User: The target is carbonic anhydrase, with this sequence: MKSACLLLLATVLVWSGCTSTRQEYSARPSYITQTHETQSAVTPPQALEMLKQGNERFASGHSLHRNLREQVKRTSAHQYPYAAVVSCIDSRAPAELIFDQGIGDIFNARIAGNIINDDILGSLEYSTKVAGAKLILVVGHTGCGAVGAACDGTKMGHITELLAHIQPAVEAVKTPPGEDRSSKNQSFVDKVAEDNVVVSMETIRSRSSILNDLINRGDVALVGAMYDVKTGRVRFLVSPSAAR

The starting minibinder is: GVEEMLKRLEGMNDEELADAAMFAMEILDDRLIEAEEAEDPDEAEIEEIRSQFKQAAKFYYETLEEIAAAQ

Predicted structure:
């Protein structure tokens, strides 16, 4: 089995180097898109590993050279994303770039502070139960303006309701007496941002029986992560042994 | 040749094998696109390329599972 697979790989790799009249070596544009077959075959742990490997490519400067126009064409009739990513609207952290994914590979739900409201829940339920994604990833990030605003107690229009979702994380993070708990203390803000990812994951499970059932059955994984805007690296949170 | 490449692959660790499988999948996808868009598509050729892609993808995903298990 493994020997036969390696022979196939060797044959394909040698063919690509020998048969092209204009060698488009390792720089060939990627057309790979998710199909019904690939989405059905991928498991939740494999989906997580694909995002991990994608961020490693992004952070090391080895992102795939994608032919996006061909990906549009290939996904025009159907989509089969393997993951759904909840992330902030922060312009520095678009999921496809930081995880090096193509058109049709992941669902996106972007909202300031990567919070969970009813419409995000509905989007996640659609993404998984209806559309077959195997992973929900909640991505917070360092230097989050919405988290900072929550630490400052900002009230303004609809921002007030949005920031209320972050308040449990603000209150959960403990500090020594007298420590600055405002947005001027970036270390505190980033700790709140990380706890806010945990709060969001708890909200997903407690407020959606559909998502909770899929997660408990092992059909969908729920994972939290923190993106570092200074380095481009994602740290995936370890949650199994820590009760929350 | 093929024998040389096979020996190289046999010496690779799992991370290197996952990269090699991903490259093979990209090459096969290019071939599939070319075969599907040919003026007179050969359905037997297309199905063979799909079968090869499925095998490479299966190996890729299994190798990712091995990497995850080792962590």
């Amino acid at each position: 089995m493994k020997s036969a697979c390696l022979l196939l790989l060797a044959t394909v790799l040698v063919w690509s180097g020998c048969t092209s009249t204009r060698q488009e070596y390792s720089a060939r544009p990627s057309y790979i898109t998710q199909t019904h077959e690939t989405q059905s075959a991928v498991t939740p742990p494999q989906a997580l590993e694909m995002l991990k490997q994608g961020n490693e490519r992004f952070a090391s400067g080895h992102s795939l050279h994608r032919n996006l126009r061909e990906q549009v064409k290939r996904t025009s009739a159907h989509q089969y994303p393997y993951a759904a990513v909840v992330s902030c609207i922060d312009s520095r952290a678009p999921a496809e770039l930081i995880f090096d994914q193509g058109i049709g590979d992941i669902f996106n739900a972007r909202i300031a502070g990567n919070i969970i409201n009813d419409d995000i829940l509905g989007s996640l339920e659609y993404s998984t139960k209806v559309a077959g994604a195997k992973l929900i990833l909640v991505v917070g990030h360092t230097g989050c303006g919405a988290v900072g605003a929550a630490c400052d107690g900002t009230k303004m229009g609809h921002i007030t309701e949005l920031l209320a979702h972050i308040q449990p994380a603000v209150e959960a993070v403990k500090t020594p007496p007298g420590e600055d708990r405002s947005s001027k203390n970036q270390s505190f803000v980033d700790k709140v941002a990380e706890d806010n990812v945990v709060v969001s994951m708890e909200t997903i499970r407690s407020r959606s029986s559909i998502l909770n059932d899929l997660i408990n059955r092992g059909d969908v994984a729920l994972v939290g992560a923190m993106y570092d805007v200074k380095t481009g690296r994602v740290r995936f949170l370890v949650s199994p042994s820590a009760a929350r | 040749g093929v024998e040389e490449m096979l020996k190289r692959l046999e010496g690779m660790n799992d991370e290197e094998l996952a990269d090699a499988a991903m490259f093979a999948m990209e090459i096969l996808d290019d071939r599939l696109i070319e075969a599907e868009e040919a003026e007179d598509p050969d359905e037997a050729e297309i199905e063979e390329i799909r079968s090869q892609f499925k095998q490479a993808a299966k190996f890729y995903y299994e190798t990712l599972e091995e990497i995850a298990a080792a962590q």

Advisor: Every structure and every effect on binding described here is a computational prediction, not a measurement.

User: What happens if the binder's Glu26 goes to Gly and Ile33 to Arg, both in helix 2?

Advisor: Predicted binding is improved, and this mutant becomes the incumbent. Gly26 gives up Glu26's packing against the target's Ser30 and Ile32. Arg33 lies against the target's Arg74, as Ile33 did, and adds a salt bridge to Glu70 that may offset the neighboring like charge. Neither mutation can be credited alone.

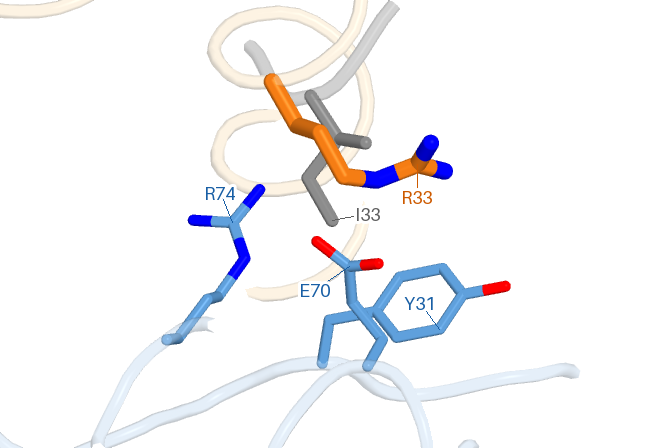
Ile33 to Arg near the target's Tyr31, Glu70 and Arg74, with the old side chain gray, the new one orange and target residues blue. Dashes in these pictures mark polar contacts in a single prediction; the text follows the consensus of the predictions, so the two can differ.

User: What about Ile27 to Asp with Leu28 to Ile, in the same helix?

Advisor: The pair is predicted to be neutral, so the incumbent stays. Both positions still touch the target's Val12, though position 27 loses Ser16.

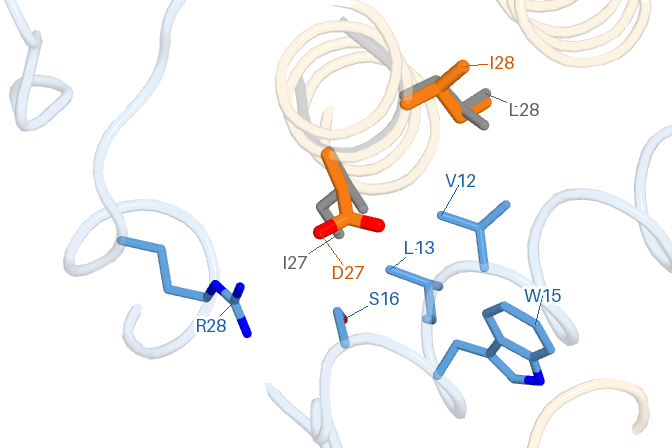
Ile27 to Asp and Leu28 to Ile near the target's Val12, Trp15 and Ser16.

User: And Gln55 to Glu, in helix 3?

Advisor: Predicted binding is unchanged, and Gln55 is retained. The two similarly shaped side chains both rest on the target's Leu8.

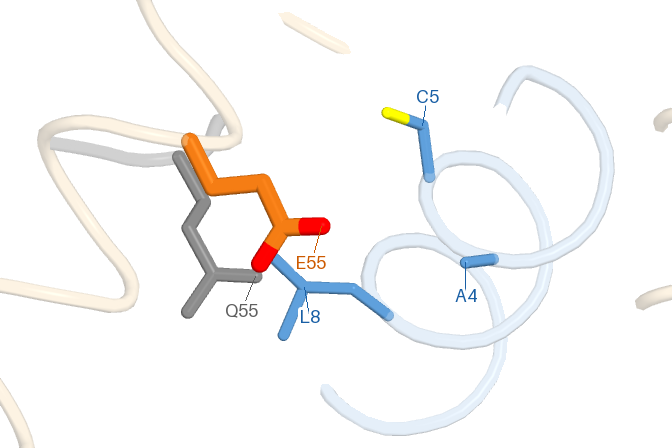
Gln55 to Glu near the target's Ala4, Cys5 and Leu8.

User: How does its neighbor fare, Ala56 to Tyr?

Advisor: That is a predicted loss. Ala56 only grazes the target's Leu8 and Leu9, and there may be no room for a ring. The mutant cannot be placed reliably on the target, so crowding is only an inference.

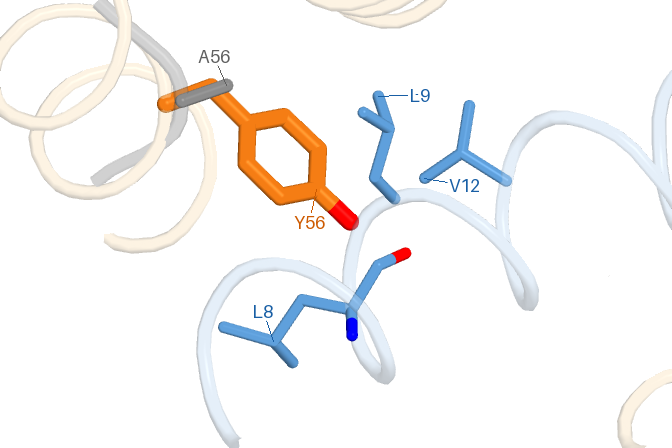
Ala56 to Tyr near the target's Leu8, Leu9 and Val12.

User: Take Leu6 to Ile in helix 1, with Tyr61 to Glu in helix 3.

Advisor: These are predicted to be deleterious. The binder's Leu6 sits against the target's Leu6 and Leu7, while Tyr61 covers Thr38, Val42, Gln46 and Met50. A charged glutamate seems a poor substitute for that ring, but the mutant has no dependable pose and either mutation could be responsible.

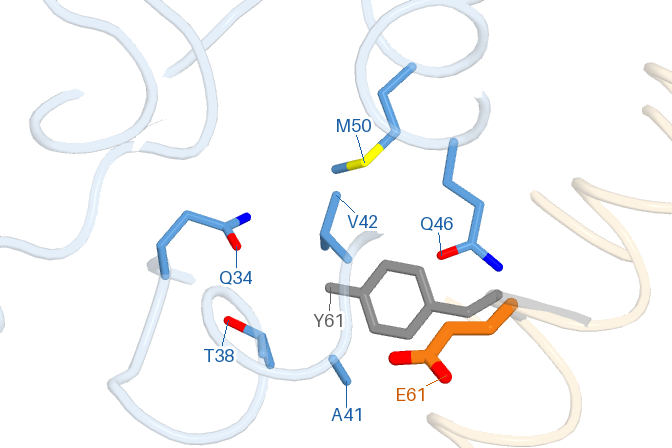
Tyr61 to Glu near the target's Thr38, Val42, Gln46 and Met50.

User: What of Phe59 to His and Leu64 to Met, in helix 3?

Advisor: This mutant is a poorer predicted binder. Phe59 nestles against the target's Cys5, Leu6 and Leu9, and Leu64 against Glu49 and Met50. Polar histidine may suit that first, greasy patch badly, although the new binding geometry is uncertain and the mutations are not separated.

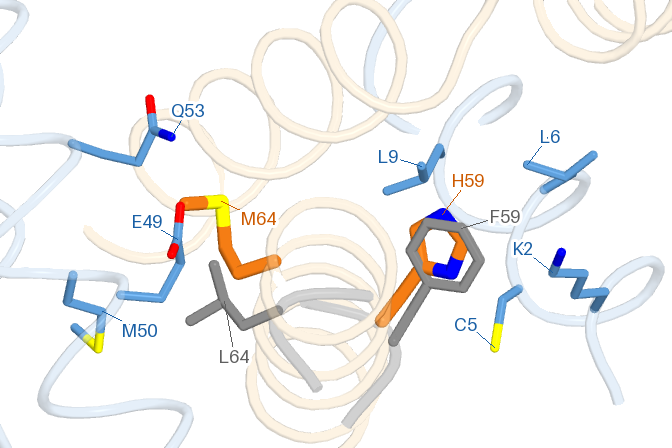
Phe59 to His and Leu64 to Met near the target's Cys5, Leu6, Leu9, Glu49 and Met50.

User: Suppose Leu9 goes to Lys in helix 1, and Ala24 to Phe in helix 2.

Advisor: Predicted binding is reduced. The binder's Leu9 meets the target's Leu6, Leu9 and Ala10, and Ala24 meets Val12. Burying a charge or forcing in a ring could each disturb this packing, and no trustworthy pose emerges to tell which.

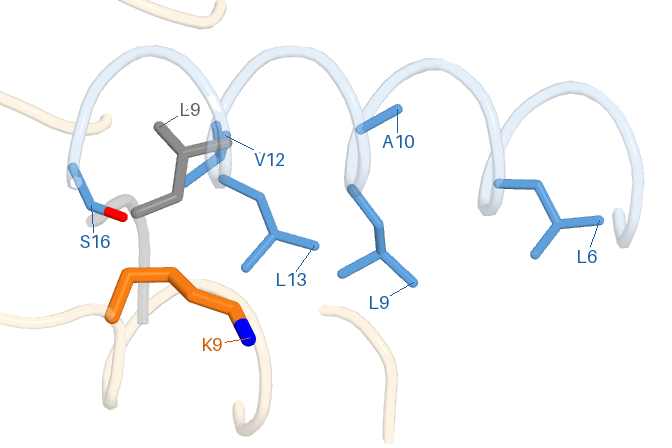
Leu9 to Lys near the target's Leu6, Leu9 and Ala10.

User: How about Glu62 to Ser and Ala68 to Gly, late in helix 3?

Advisor: This is a predicted gain, and the mutant takes over as incumbent. Before and after, these positions only brush the target, around Gln46 and Glu49, so their contacts do not explain it. Elsewhere, the binder's Asp30 gains a salt bridge to the target's Arg74 and Phe53 reaches Thr38, while Arg33 loses its bridge to Glu70.

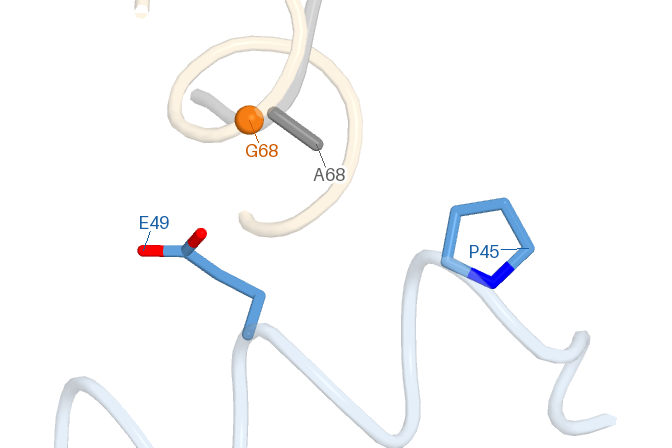
Ala68 to Gly near the target's Pro45 and Glu49.

User: What about Met12 to Tyr in the first loop, with Phe23 to Trp in helix 2?

Advisor: Together they are predicted to be harmful. Position 12 loses its faint contact with the target's Tyr25. Trp23 keeps Phe23's partners, Leu13, Tyr25 and Arg28, and adds Cys18, Glu24 and Pro29. However, the binder's Leu9 leaves the target's Leu6, and its Asp19 loses a salt bridge to Arg22, so the extra bulk may shift the fit.

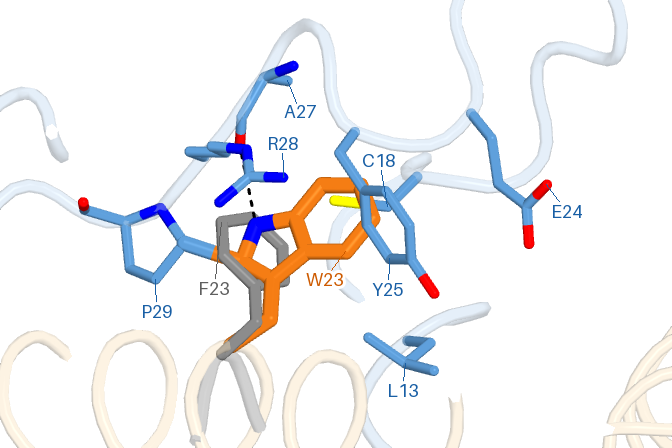
Phe23 to Trp near the target's Leu13, Cys18, Tyr25 and Arg28.

User: And Leu17 to Trp with Ala20 to Ile, early in helix 2?

Advisor: The result is a predicted loss. Trp17 presses on the target's Lys2 and Leu6, which Leu17 hardly reached, and Ile20 adds the target's Leu9 to Ala20's contact with Tyr25. The added packing leaves the outcome unexplained.

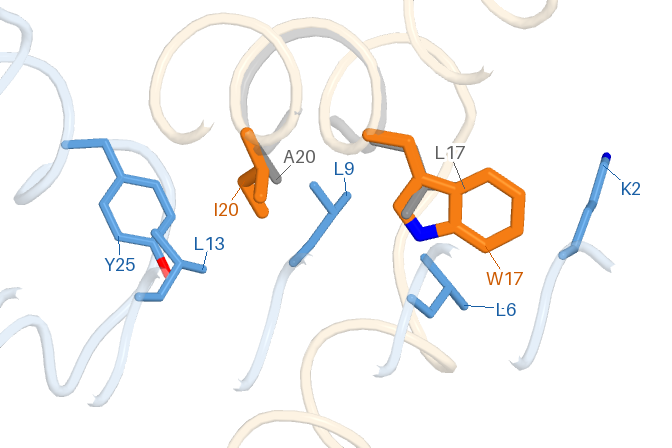
Ala20 to Ile and Leu17 to Trp near the target's Lys2, Leu6, Leu9 and Tyr25.

User: What if Leu28 goes to Val and Gly68 back to Ala?

Advisor: That makes a poorer predicted binder. Val28 still touches the target's Val12, Ala68 skims Glu49 as glycine did, and the binder's Arg33 regains its bridge to Glu70. These contacts offer no clear cause, but they suggest that the bridge alone is not decisive.

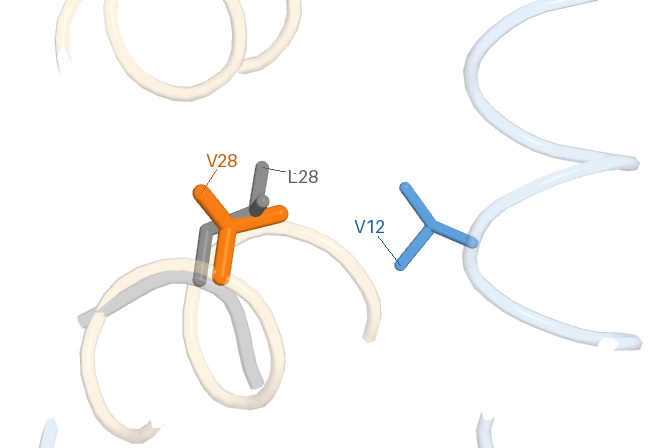
Leu28 to Val near the target's Val12.

User: How does Phe23 to Met do by itself?

Advisor: It is predicted to be deleterious. Methionine keeps the target's Leu13, Tyr25 and Arg28 and adds Cys18, so no partner is missing. Phenylalanine's flat, rigid ring may simply fit better than a flexible chain.

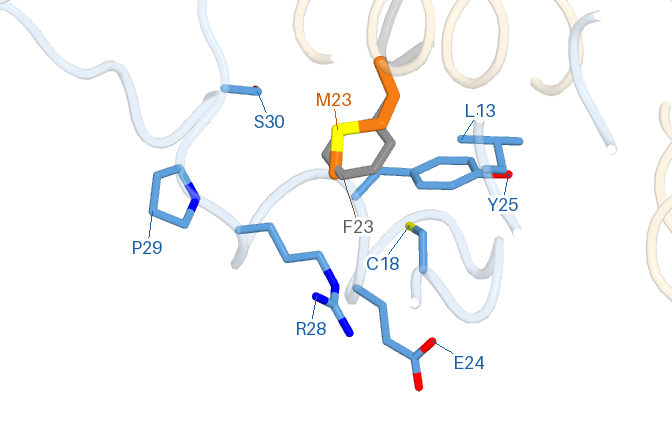
Phe23 to Met near the target's Leu13, Cys18, Tyr25 and Arg28.

User: And Gly26 to Lys?

Advisor: This is a large predicted gain, giving a new incumbent. Gly26 scarcely reaches the target's Ile32, whereas Lys26 lies along Ser30 and hydrogen bonds to it. The binder's Met22 moves from the target's Leu64 onto Ser30 and Tyr31, and Asp29 settles on Ile32, although Asp19's bridge to Arg22 is lost. Lysine plausibly anchors this target loop, and it also favors a helix more than glycine does.

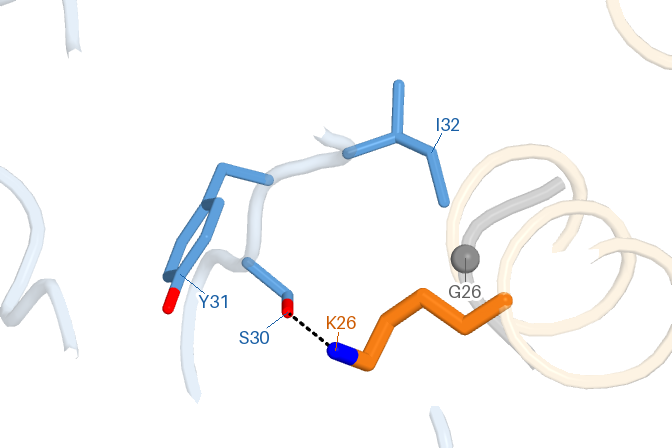
Gly26 to Lys near the target's Ser30, Tyr31 and Ile32.

User: What about Pro41 to Lys in the second loop, with Lys58 to Glu in helix 3?

Advisor: They are predicted to be harmless, and the incumbent stands. Position 41 has no lasting target contact either way. Position 58 leans on the target's Ala41 with either charge, probably through its carbon stem.

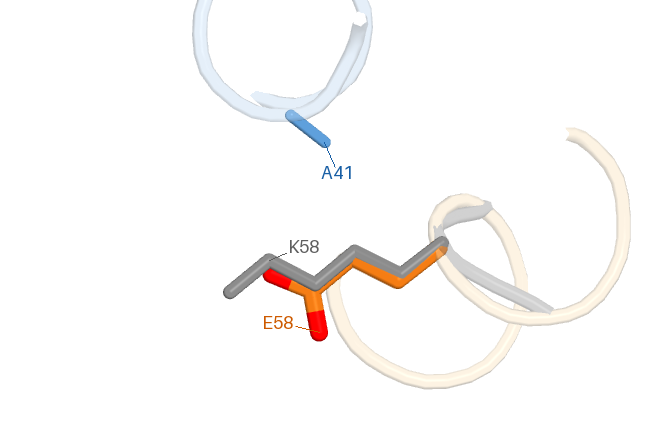
Lys58 to Glu near the target's Ala41.

User: And Asp40 to Asn in that loop, with Glu65 to Gln in helix 3?

Advisor: Predicted binding is unchanged, so neither is kept. Position 40 stays clear of the target, and Gln65 preserves Glu65's packing and hydrogen bond with the target's Gln46.

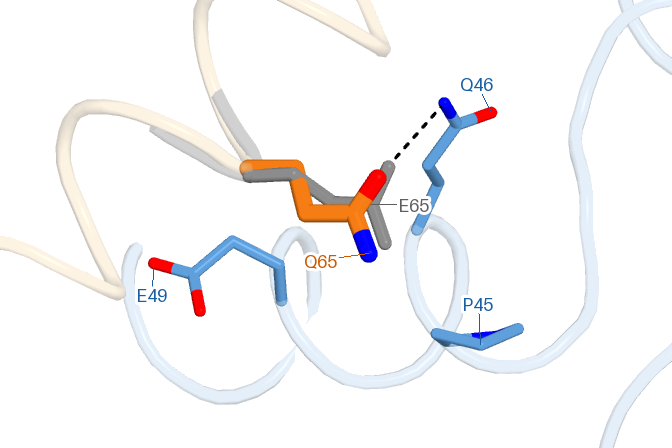
Glu65 to Gln near the target's Pro45, Gln46 and Glu49.

User: What does Gln55 to Glu do in the present incumbent?

Advisor: It is again predicted to be neutral and is left out. Contact with the target's Leu8 weakens this time, suggesting that little depends on it.

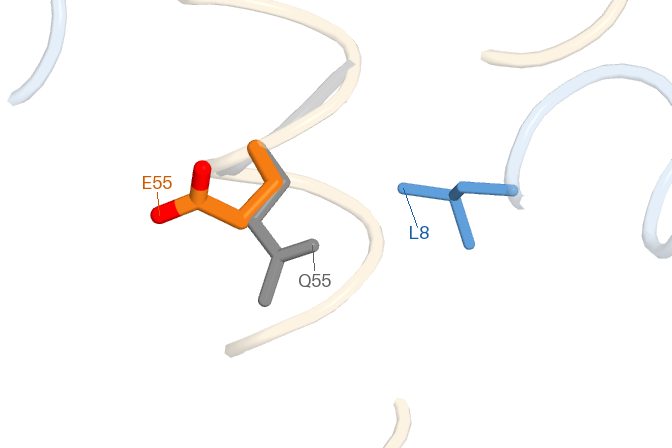
Gln55 to Glu near the target's Leu8.

User: Consider Leu9 to His in helix 1, with Phe53 to Asn in helix 3.

Advisor: That is a large predicted loss. His9 hydrogen bonds to the target's Tyr25 but lets go of its Leu6. Phe53 spreads over the target's Ile32, Thr35, Glu37 and Thr38, whereas Asn53 only grazes the threonines. The binder's Asp29 also leaves Ile32, and Lys26 nears the like-charged Arg74. Lost nonpolar packing is the likely cause, though each mutation's share is unknown.

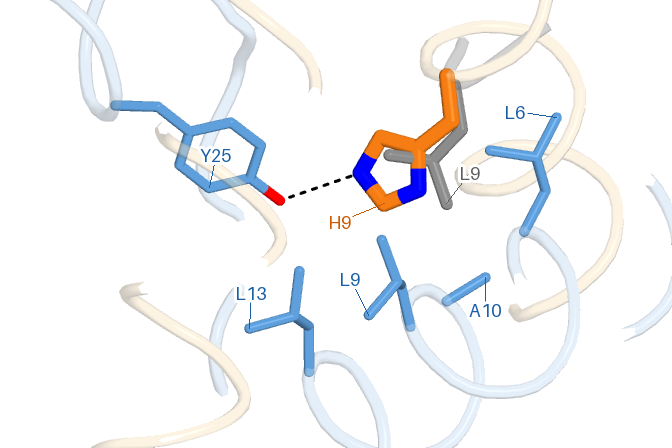
Leu9 to His near the target's Leu6, Leu9, Ala10 and Tyr25.

User: How about Glu39 to Asp in the second loop, with Glu65 to Gln?

Advisor: The pair is predicted to be neutral, and the incumbent remains. Position 39 makes no stable target contact, and Gln65 again holds the hydrogen bond to the target's Gln46, which appears not to need a charge.

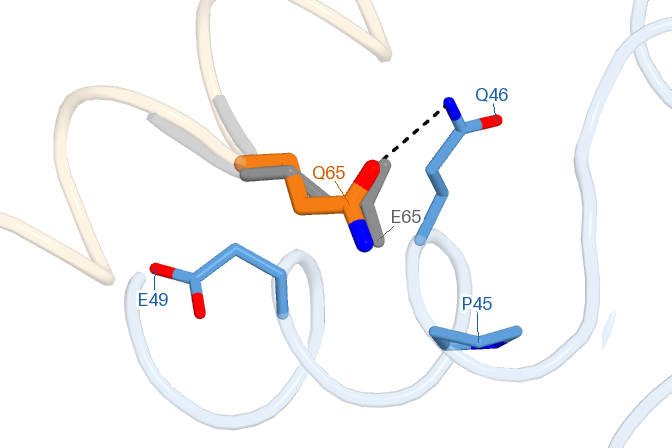
Glu65 to Gln beside the target's Pro45, Gln46 and Glu49.

User: Which design is best overall?

Advisor: The incumbent carrying Lys26, Arg33, Ser62 and Gly68 is a far better predicted binder than the start, with a confidently modelled interface. Its sequence is: GVEEMLKRLEGMNDEELADAAMFAMKILDDRLREAEEAEDPDEAEIEEIRSQFKQAAKFYYSTLEEIGAAQ

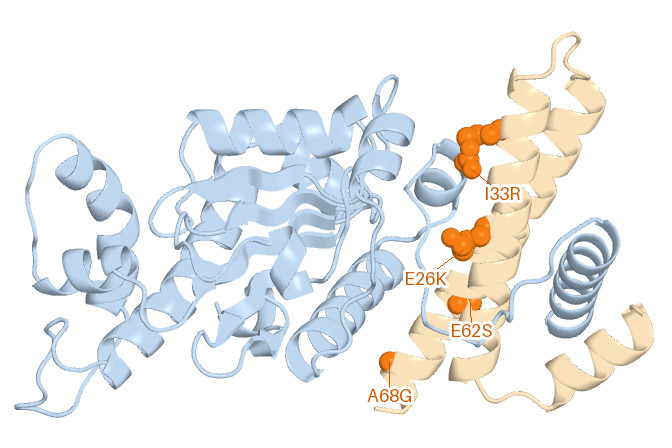
The final complex, with the target pale blue, the binder pale orange and side chains that differ from the start as orange spheres.

User: What does this target want from a binder?

Advisor: The predictions favor nonpolar side chains against the target's helix from Cys5 to Val14, supplied by the binder's Leu6, Leu9, Phe23, Leu28 and Phe59, with small alanines at 24 and 56. They favor aromatic rings on the neighboring surface, with Phe53 over the target's Ile32 to Thr38 and Tyr61 over Thr38 to Met50. Much of this evidence comes from paired mutations, so individual roles are tentative.

The clearest single preference is lysine over glycine at binder position 26, reaching the target's Ser30. The final model also pairs the binder's Asp29 and Asp30 with the target's Arg74, and either Glu or Gln at 65 serves Gln46. Binder positions 39 to 41, 55 and 58 tolerate the changes tried. The predictions argue against polar replacements for the nonpolar anchors, methionine at 23, and adding bulk merely to touch more of the target.